Researcher: The target is a DNA methylase from Bacteroidota, possibly just one domain: MRRLYKKYLNTYAAVHRNNSTKAEVRLWCEVLRKRQLRGFRFRRQVPLGKFIADFYCQELNLVIEVDGYTHDTYLETIENDREKDAFFERMNLKVLRFSDDQVFNNIDDIREVLENYASSFPEKK

The starting binder is a nanobody, numbered sequentially along its chain: QVQLQESGGGLVQAGGSLRLSCAASGSVLIRYNTGWYRQAPGKQREFVAISHRSVYVLAGSVKGRFTISRDNAKNTVYLQMNSLEPEDTAVYYCNVERDGKSYWGQGTQVTVSA

This is the structural model for those sequences.
Amino acid sequence: MRRLYKKYLNTYAAVHRNNSTKAEVRLWCEVLRKRQLRGFRFRRQVPLGKFIADFYCQELNLVIEVDGYTHDTYLETIENDREKDAFFERMNLKVLRFSDDQVFNNIDDIREVLENYASSFPEKK
Amino acid sequence: QVQLQESGGGLVQAGGSLRLSCAASGSVLIRYNTGWYRQAPGKQREFVAISHRSVYVLAGSVKGRFTISRDNAKNTVYLQMNSLEPEDTAVYYCNVERDGKSYWGQGTQVTVSA
Repeated sequence: MRRLYKKYLNTYAAVHRNNSTKAEVRLWCEVLRKRQLRGFRFRRQVPLGKFIADFYCQELNLVIEVDGYTHDTYLETIENDREKDAFFERMNLKVLRFSDDQVFNNIDDIREVLENYASSFPEKK
Repeated sequence: QVQLQESGGGLVQAGGSLRLSCAASGSVLIRYNTGWYRQAPGKQREFVAISHRSVYVLAGSVKGRFTISRDNAKNTVYLQMNSLEPEDTAVYYCNVERDGKSYWGQGTQVTVSA
């Protein structure tokens, strides 16, 4: 009886740790997919060298990363982000990192940041 | 035409702090991405920070050490740099961008000695 209850609690903890995935989905659906951002095509979970970019647009030379709260609190994760960003910058890719909080609470302002960046490139629509 | 003037650069020992300022002409900060880039000797100009409305974005290399802020009444953006490392040595540029236009300041030198 109580062993099943512990398994049930572990399942609940796993569900609650998915907030960064939800923020990624929201940014994708509301801003990036279907060429919403000035006609530019973004791809999800793109392998670039030894790293995986959350979102990538070749025409904008842009990588977008969404960082969860737990991502920011682990020292090991911070060091990995520095290495990943340095790798992308050597490839002449701009990296913009947004937190889960910014995506959930400030999505329209994120859209404006990205539109202002993209406005210096030839529009695809 | 947008005019940008950086200030606050200088020489500092590792572990120290500096605060950069960028004064902009007109009401640029309300409408534009406003931010900071830097260029170390022999390297490409790299992104440091952007501010626009309620959004603030920091490069991974400076996250946790640098803070970007702004004062819209003074039309000024700030970069607070703490826990400086020799690798932060660079010319720091203020930048604004919108509607296919990008404007740069003259740059201010930051040198971090060991």

How does it sit?

Modeller: Its CDR2 loop lies against target helix residues Asp109 to Val113 and strand residues Leu96 and Phe98. CDR1 and CDR3 meet the helix further along, around target Asn116 and Ser119, and the framework adds contacts. Every structure and effect on binding here comes from computation, not experiment.

Researcher: The first variant has Val55Ile and Ser102Thr. Binder Val55 rests against target Phe98, Asp109, Ile110 and Val113, while binder Ser102 has no steady contact. Is predicted affinity better than at the start?

Modeller: Yes, it is better, and this becomes the running best. Ile55 also reaches target Gln102, Thr102 grazes target Ser120, and binder Arg53 gains a salt bridge to target Asp109, though a framework salt bridge disappears. Isoleucine may fill this largely hydrophobic patch better, but neither mutation is isolated.

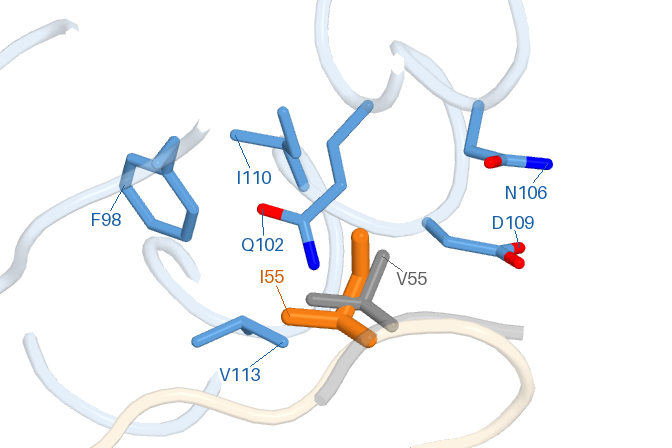
Val55Ile near target Phe98, Ile110 and Val113, with the old side chain gray, the new one orange and target residues blue. Throughout, dashed lines are the polar contacts of just the one model drawn; the discussion ignores those that don't recur across predictions.

Researcher: Next come Arg53Trp and Arg98Thr. Binder Arg53 forms salt bridges with target Asp109 and Glu112, and binder Arg98 leans on target Asn116. How does modelled recognition change?

Modeller: It worsens greatly, and no reliable pose emerges. Tryptophan cannot pair with those acidic residues, and threonine has less reach than arginine, so either could be responsible.

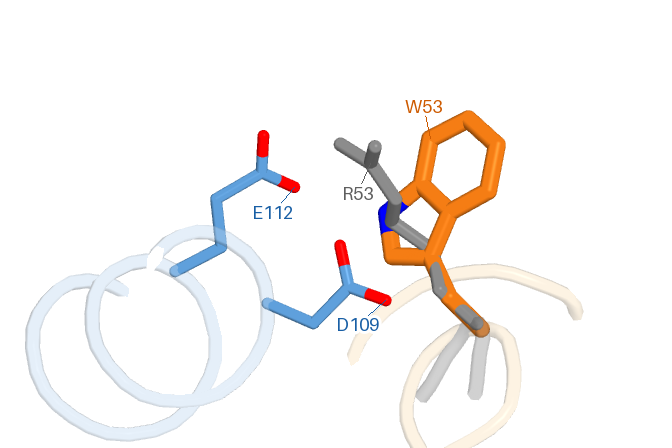
Arg53Trp laid onto the earlier pose, beside target Asp109 and Glu112.

Researcher: Binder Arg31 grazes target Asn116, and the backbone of binder Gly100 hydrogen-bonds to target Ser119. With Arg31Leu and Gly100Met, is predicted binding preserved, improved or reduced?

Modeller: Sharply reduced, with no dependable placement. Glycine allows backbone shapes that CDR3 may need, though the lost arginine could matter too.

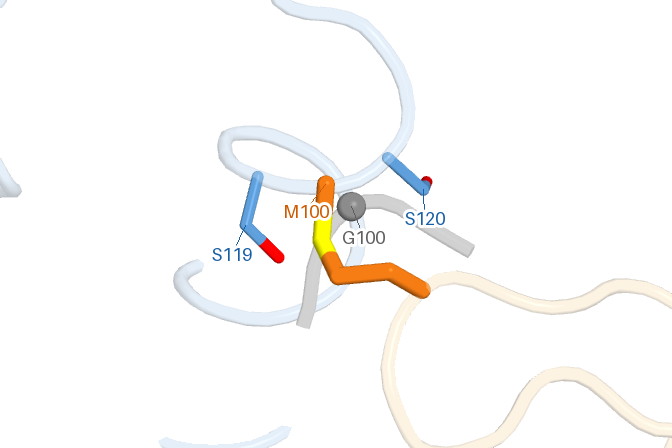
Gly100Met beside target Ser119 and Ser120.

Researcher: Binder Asn33 hydrogen-bonds to target Asn116 and the Val113 backbone, and binder Ile55 sits in the Phe98 patch. Is a variant with Asn33Tyr and Ile55Val predicted to bind worse?

Modeller: Yes, far worse, and its position is uncertain. The starting design docked with valine, so suspicion falls on tyrosine, probably too bulky for asparagine's close hydrogen bonds.

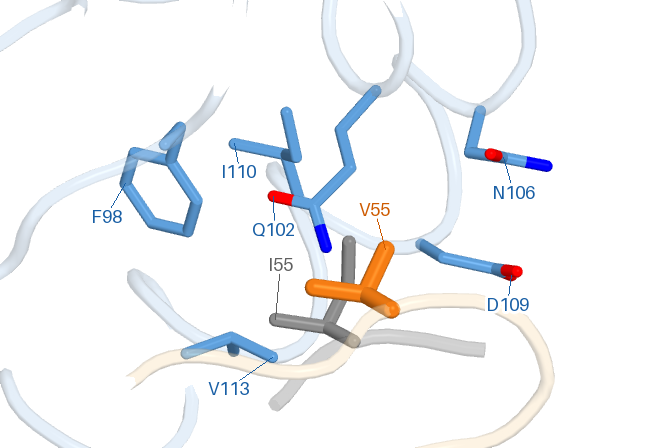
Ile55Val among target Phe98, Asp109, Ile110 and Val113.

Researcher: Arg53Ile and Ile55Trp replace the binder's partner for target Asp109 and Glu112 and its contact with the Phe98 patch. Is the binder expected to attach better?

Modeller: No, much less well, without a convincing pose. The positive charge at 53 is gone again, and tryptophan may overfill the patch. These effects cannot be separated.

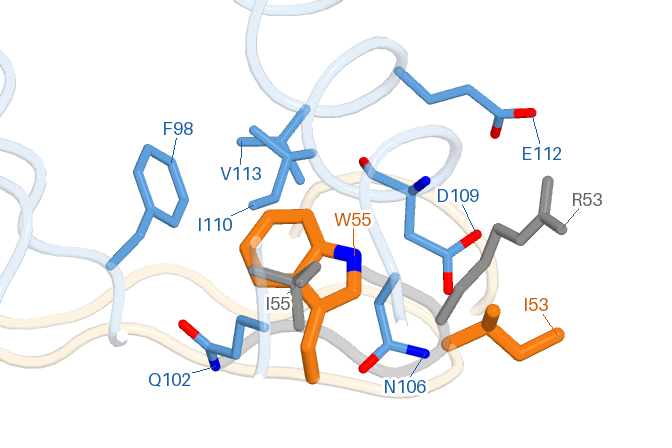
Ile55Trp and Arg53Ile laid onto the earlier pose, near target Phe98, Asp109 and Glu112.

Researcher: Binder Thr102 only brushes target Ser120. Does Thr102Tyr give better predicted affinity than the running best?

Modeller: No, poorer. The ring settles against Ser120, and binder Glu97 gains a salt bridge to target Lys94. These added contacts leave the decline unexplained.

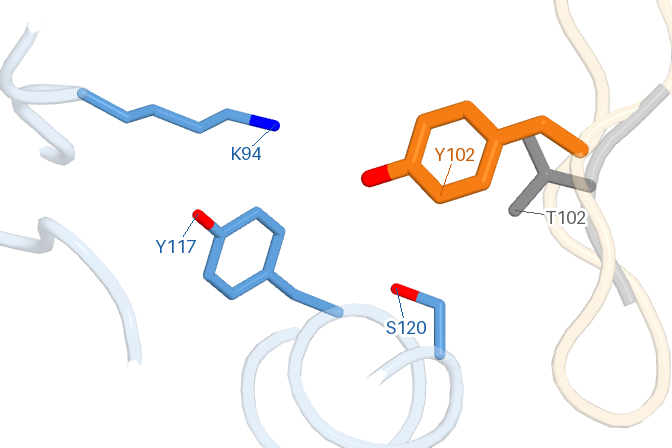
Thr102Tyr with target Lys94, Tyr117 and Ser120.

Researcher: How does Arg98Val, at the binder residue leaning on target Asn116, alter modelled recognition?

Modeller: It worsens greatly, leaving no trustworthy pose. This mutation stands alone, so arginine matters in this design. Valine, like the earlier threonine, is short and branched, and may fail to reach the helix or support the loop.

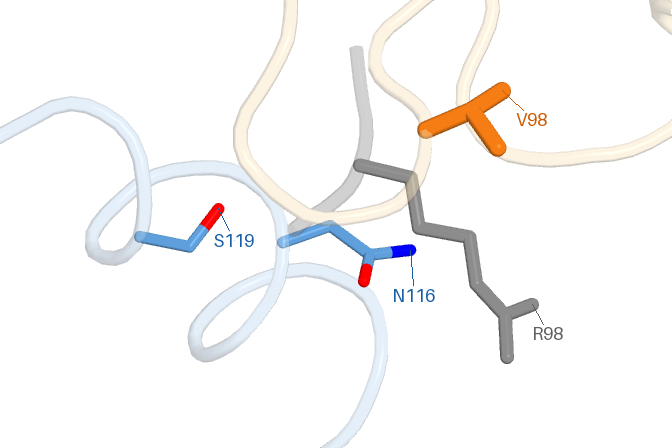
Arg98Val laid onto the earlier pose, near target Asn116 and Ser119.

Researcher: Binder Val57 lies against target Leu96 and Phe98. What happens to predicted binding after Val57Leu?

Modeller: It is greatly reduced. Leucine touches the same pair, but binder Asn33 loses its hydrogen bond to target Asn116, and binder Arg53 its salt bridge to target Asp109. The longer side chain may nudge the binder out of register.

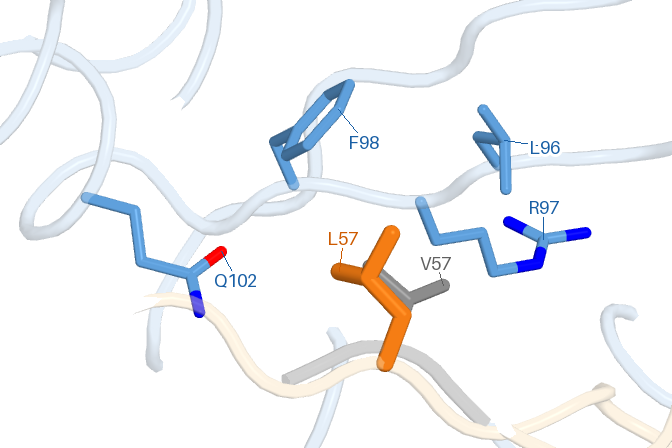
Val57Leu against target Leu96 and Phe98.

Researcher: Binder Ser54 hydrogen-bonds to target Asn106 and Asp109, and the binder's Gly100 backbone to target Ser119. Is the Ser54Tyr and Gly100Trp variant a worse binder in the prediction?

Modeller: Yes, far worse, with no well-defined complex. Both mutations put large rings in place of tiny residues, so crowding at either site is plausible.

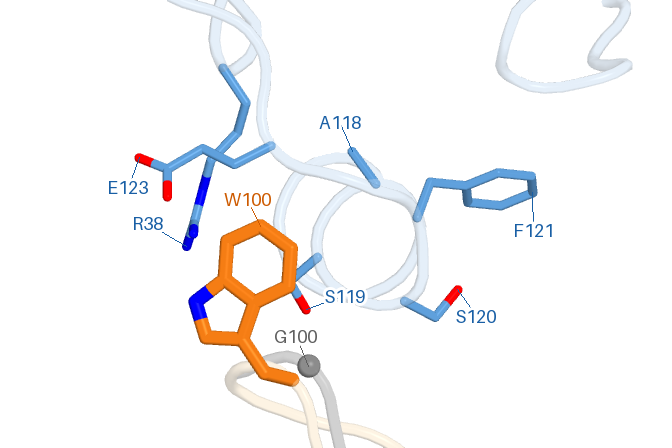
Gly100Trp near target Arg38, Ser119 and Ser120.

Researcher: Binder Tyr32 grazes target Asn116, and binder Arg53 pairs with target Asp109 and Glu112. After Tyr32Asp and Arg53Lys, is attachment expected to be better?

Modeller: Yes, it attaches better in the model, and both mutations carry forward. Lys53 rests on Asp109 and keeps the Glu112 salt bridge. Asp32 still only grazes Asn116, but the backbone of binder Arg31 now hydrogen-bonds to that target residue. Lysine preserves a charge that probably suits this acidic spot, though the gain could come from either mutation.

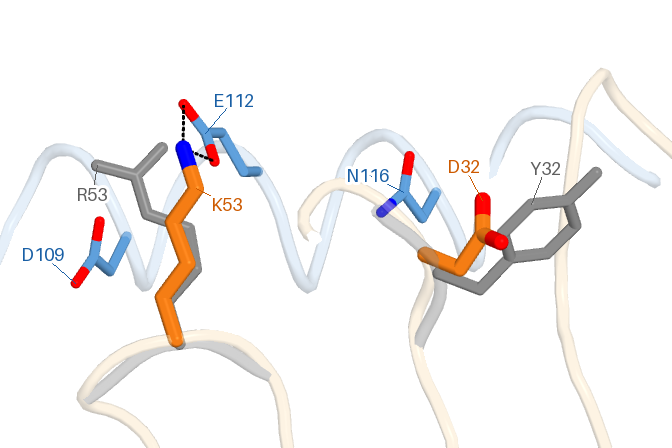
Arg53Lys and Tyr32Asp with target Asp109, Glu112 and Asn116.

Researcher: Binder Glu97 lies against target Tyr117. Does Glu97Tyr raise predicted affinity?

Modeller: Yes, giving a new running best. The pose shifts, and Tyr97 hydrogen-bonds to target Arg38 and Glu115 while lying along Glu115, Asn116 and Ser119. Binder Asn33 moves from target Val113 to Glu112, and the bond from binder Arg31 is lost. Tyrosine probably suits this site because its ring covers the helix while its hydroxyl reaches polar partners.

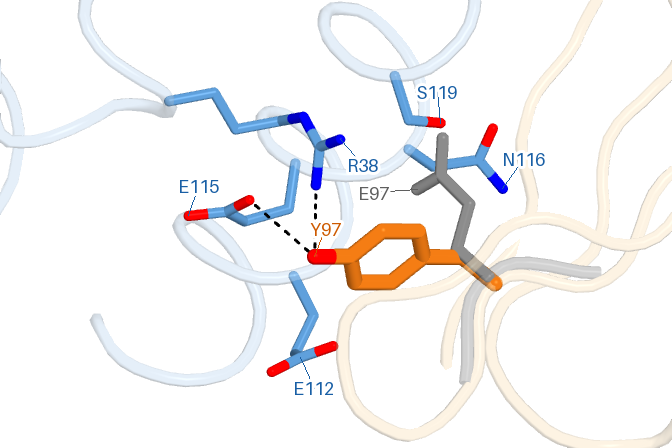
Glu97Tyr, with the old binder laid onto the new pose, near target Arg38, Glu115, Asn116 and Ser119.

Researcher: Binder Ile55 now contacts target Phe98, Asp109, Ile110 and Val113, and binder Val57 meets target Leu96 and Phe98. How do Ile55Phe and Val57Gln alter modelled recognition?

Modeller: It worsens. Phe55 gains target Gln102 and Asn106 but loses Val113. Gln57 hydrogen-bonds to the backbone of target Arg97 but leaves Phe98. The new contacts apparently fail to repay the lost hydrophobic packing.

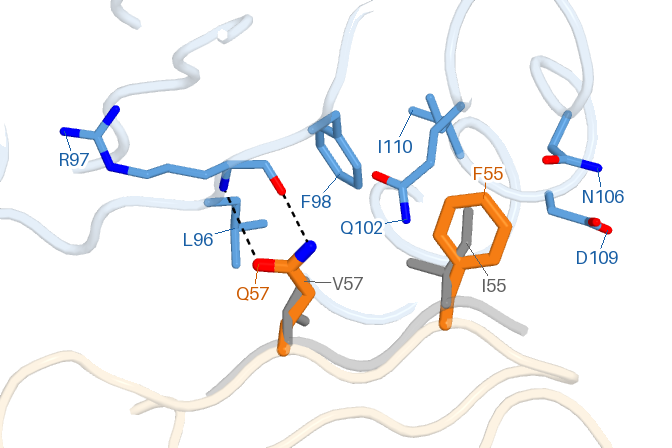
Ile55Phe and Val57Gln near target Leu96, Arg97, Phe98 and Ile110.

Researcher: Binder Ile50 nestles against target Val113, Asn116 and Tyr117, and binder Val57 against target Leu96 and Phe98. Do Ile50Thr and Val57Thr preserve, improve or reduce predicted binding?

Modeller: They reduce it greatly. Thr50 only skims Val113 and Asn116, and Thr57 loses Phe98. Hydrogen bonds from binder Asn33 to target Glu112 and binder Tyr37 to target Asn116 also go. Polar threonine probably covers these hydrophobic surfaces poorly.

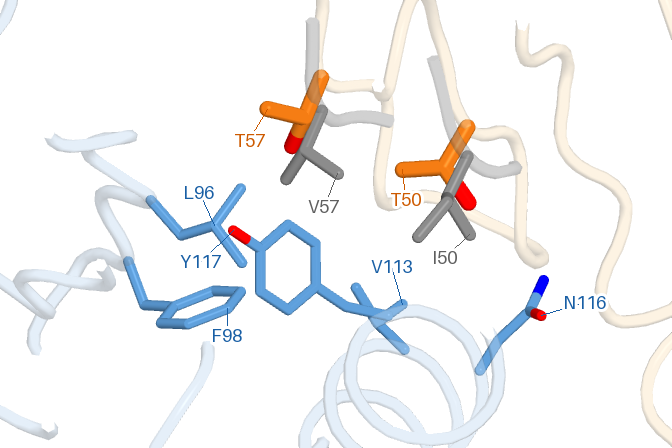
Ile50Thr and Val57Thr with target Leu96, Phe98, Val113 and Tyr117.

Researcher: Binder Thr34 has only marginal contact with target Asn116. Is Thr34Tyr predicted to bind worse than the running best?

Modeller: No, it is about equivalent, and is not kept. Tyrosine's contact is just as marginal, suggesting that this side chain contributes little to the interface.

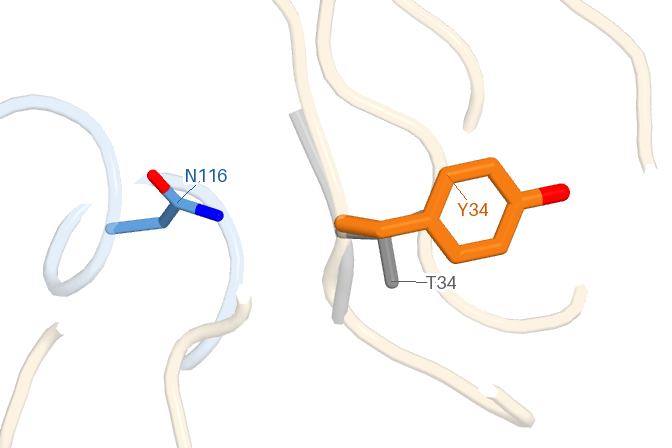
Thr34Tyr near target Asn116.

Researcher: Thr34Val and Ile50Thr change that same marginal binder residue and the one against target Val113, Asn116 and Tyr117. Is attachment expected to improve?

Modeller: No, it is far weaker in the model. Val34 still skims Asn116, while Thr50 keeps only Val113. Binder Asn33 leaves target Glu112, and binder Phe47 leaves target Lys94. Lost packing at 50 looks the likelier cause.

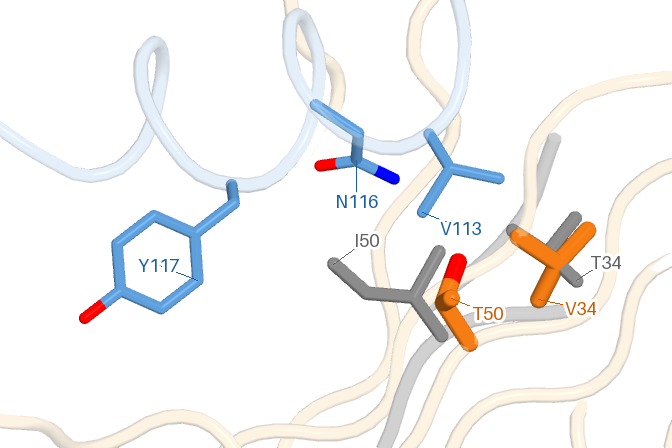
Ile50Thr and Thr34Val with target Val113, Asn116 and Tyr117.

Researcher: Does Thr34Val alone, at that light contact with target Asn116, give better predicted affinity?

Modeller: No, about equal, so the running best stands. Valine makes the same faint contact. That points to Ile50Thr as the source of the previous loss.

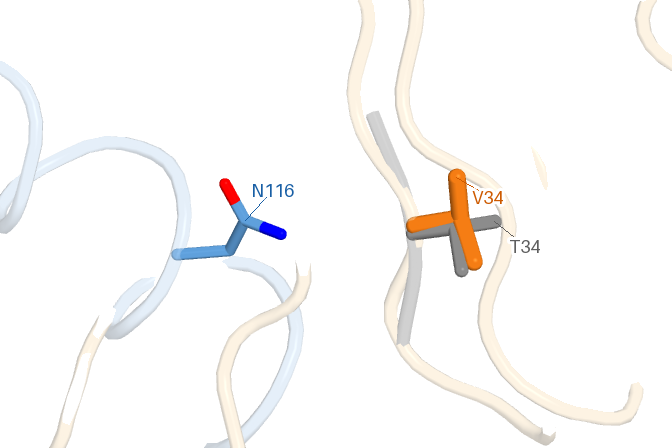
Thr34Val near target Asn116.

Researcher: Binder Ile50 covers target Val113, Asn116 and Tyr117, while binder Ser54 now just brushes target Asn106. How do Ile50Ala and Ser54Leu affect modelled recognition?

Modeller: It worsens greatly. Ala50 hardly reaches Val113, and Leu54 grazes target Gln102. Binder Ile55 gains Gln102, but binder Asn33, Tyr37 and Phe47 all lose contacts. This fits a need for hydrophobic bulk at 50, although Leu54 may contribute.

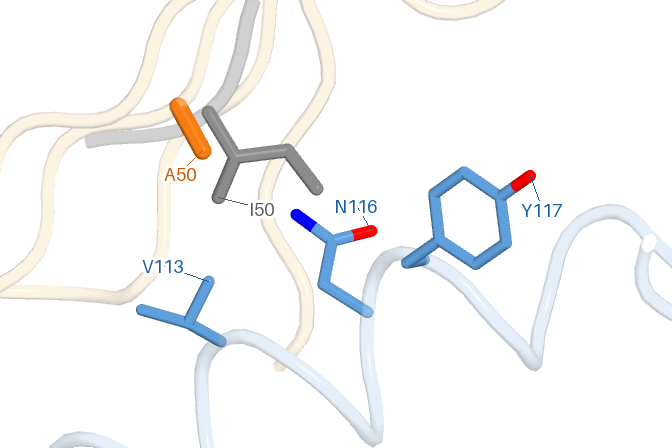
Ile50Ala facing target Val113, Asn116 and Tyr117.

Researcher: Binder Asn33 hydrogen-bonds to target Glu112 and Asn116, and binder Tyr97 to target Arg38 and Glu115. Where do Asn33Arg and Tyr97Gly leave predicted binding?

Modeller: Greatly reduced, with no credible pose. Glycine removes the ring and its hydroxyl, and arginine may be too long for asparagine's site. Either could suffice.

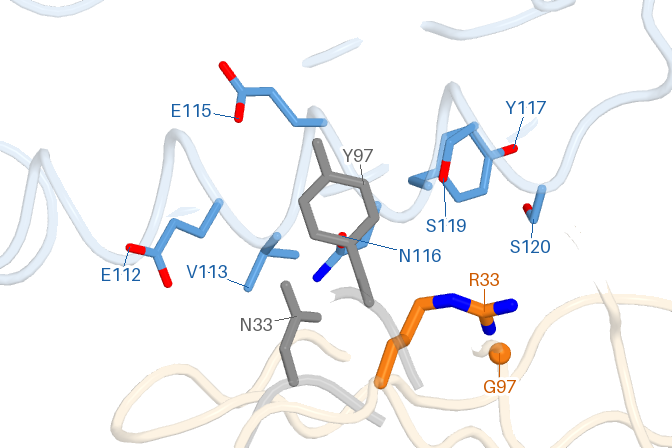
Asn33Arg and Tyr97Gly along target Glu112, Glu115, Asn116 and Ser119.

Researcher: Binder Gly35 grazes target Asn116, and binder Gly100 grazes target Arg38. Is the Gly35Asp and Gly100Tyr variant predicted to be worse?

Modeller: Yes, far worse, and it cannot be placed reliably. Such light contacts explain little. The glycines may instead provide room or backbone freedom within the binder.

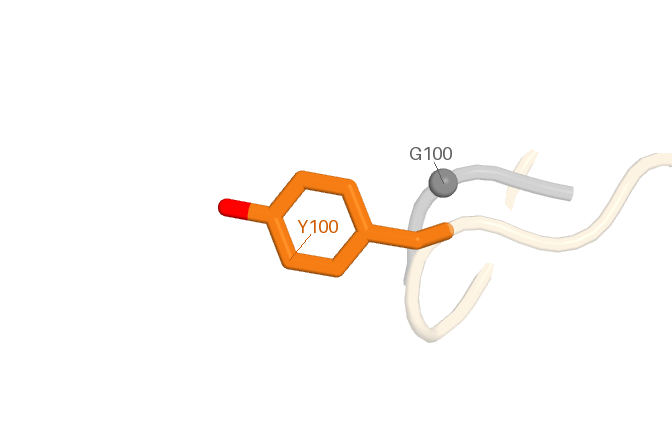
Gly100Tyr laid onto the earlier pose, with no target residue close enough to be drawn.

Researcher: Which design is best overall?

Modeller: The one combining Tyr32Asp, Arg53Lys, Val55Ile, Glu97Tyr and Ser102Thr. It is predicted to bind far better than the start, with a confidently modelled interface. Its sequence is: QVQLQESGGGLVQAGGSLRLSCAASGSVLIRDNTGWYRQAPGKQREFVAISHKSIYVLAGSVKGRFTISRDNAKNTVYLQMNSLEPEDTAVYYCNVYRDGKTYWGQGTQVTVSA

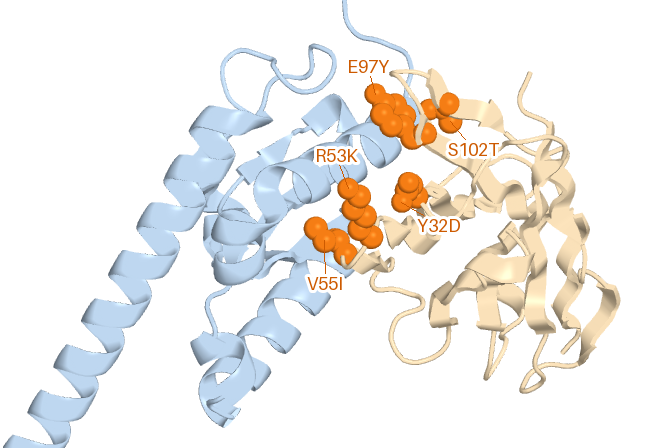
The final complex, with the target pale blue, the binder pale orange and side chains that differ from the start as orange spheres.

Researcher: What does this target want from a binder?

Modeller: The predictions favor closely fitted hydrophobic side chains over target Leu96, Phe98, Ile110, Val113 and Tyr117. Binder Ile50, Ile55 and Val57 supply them, helped by framework Phe47. They also favor a positive residue at binder 53, here lysine, by target Asp109 and Glu112.

Further along the helix they favor hydrogen bonding: binder Asn33 to target Glu112 and Asn116, binder Tyr37 and Asn95 to target Asn116, and binder Tyr97 to target Arg38 and Glu115. Binder position 34 tolerates both substitutions tried.

They disfavor smaller or polar residues at binder 50, leucine at 57, valine at 98 and tyrosine at 102. Variants with polar residues at 57, aromatics at 55, bulk at 33 or 54, no charge at 53, or replacements for Gly35 or Gly100 also fare poorly, though that evidence comes only from paired mutations.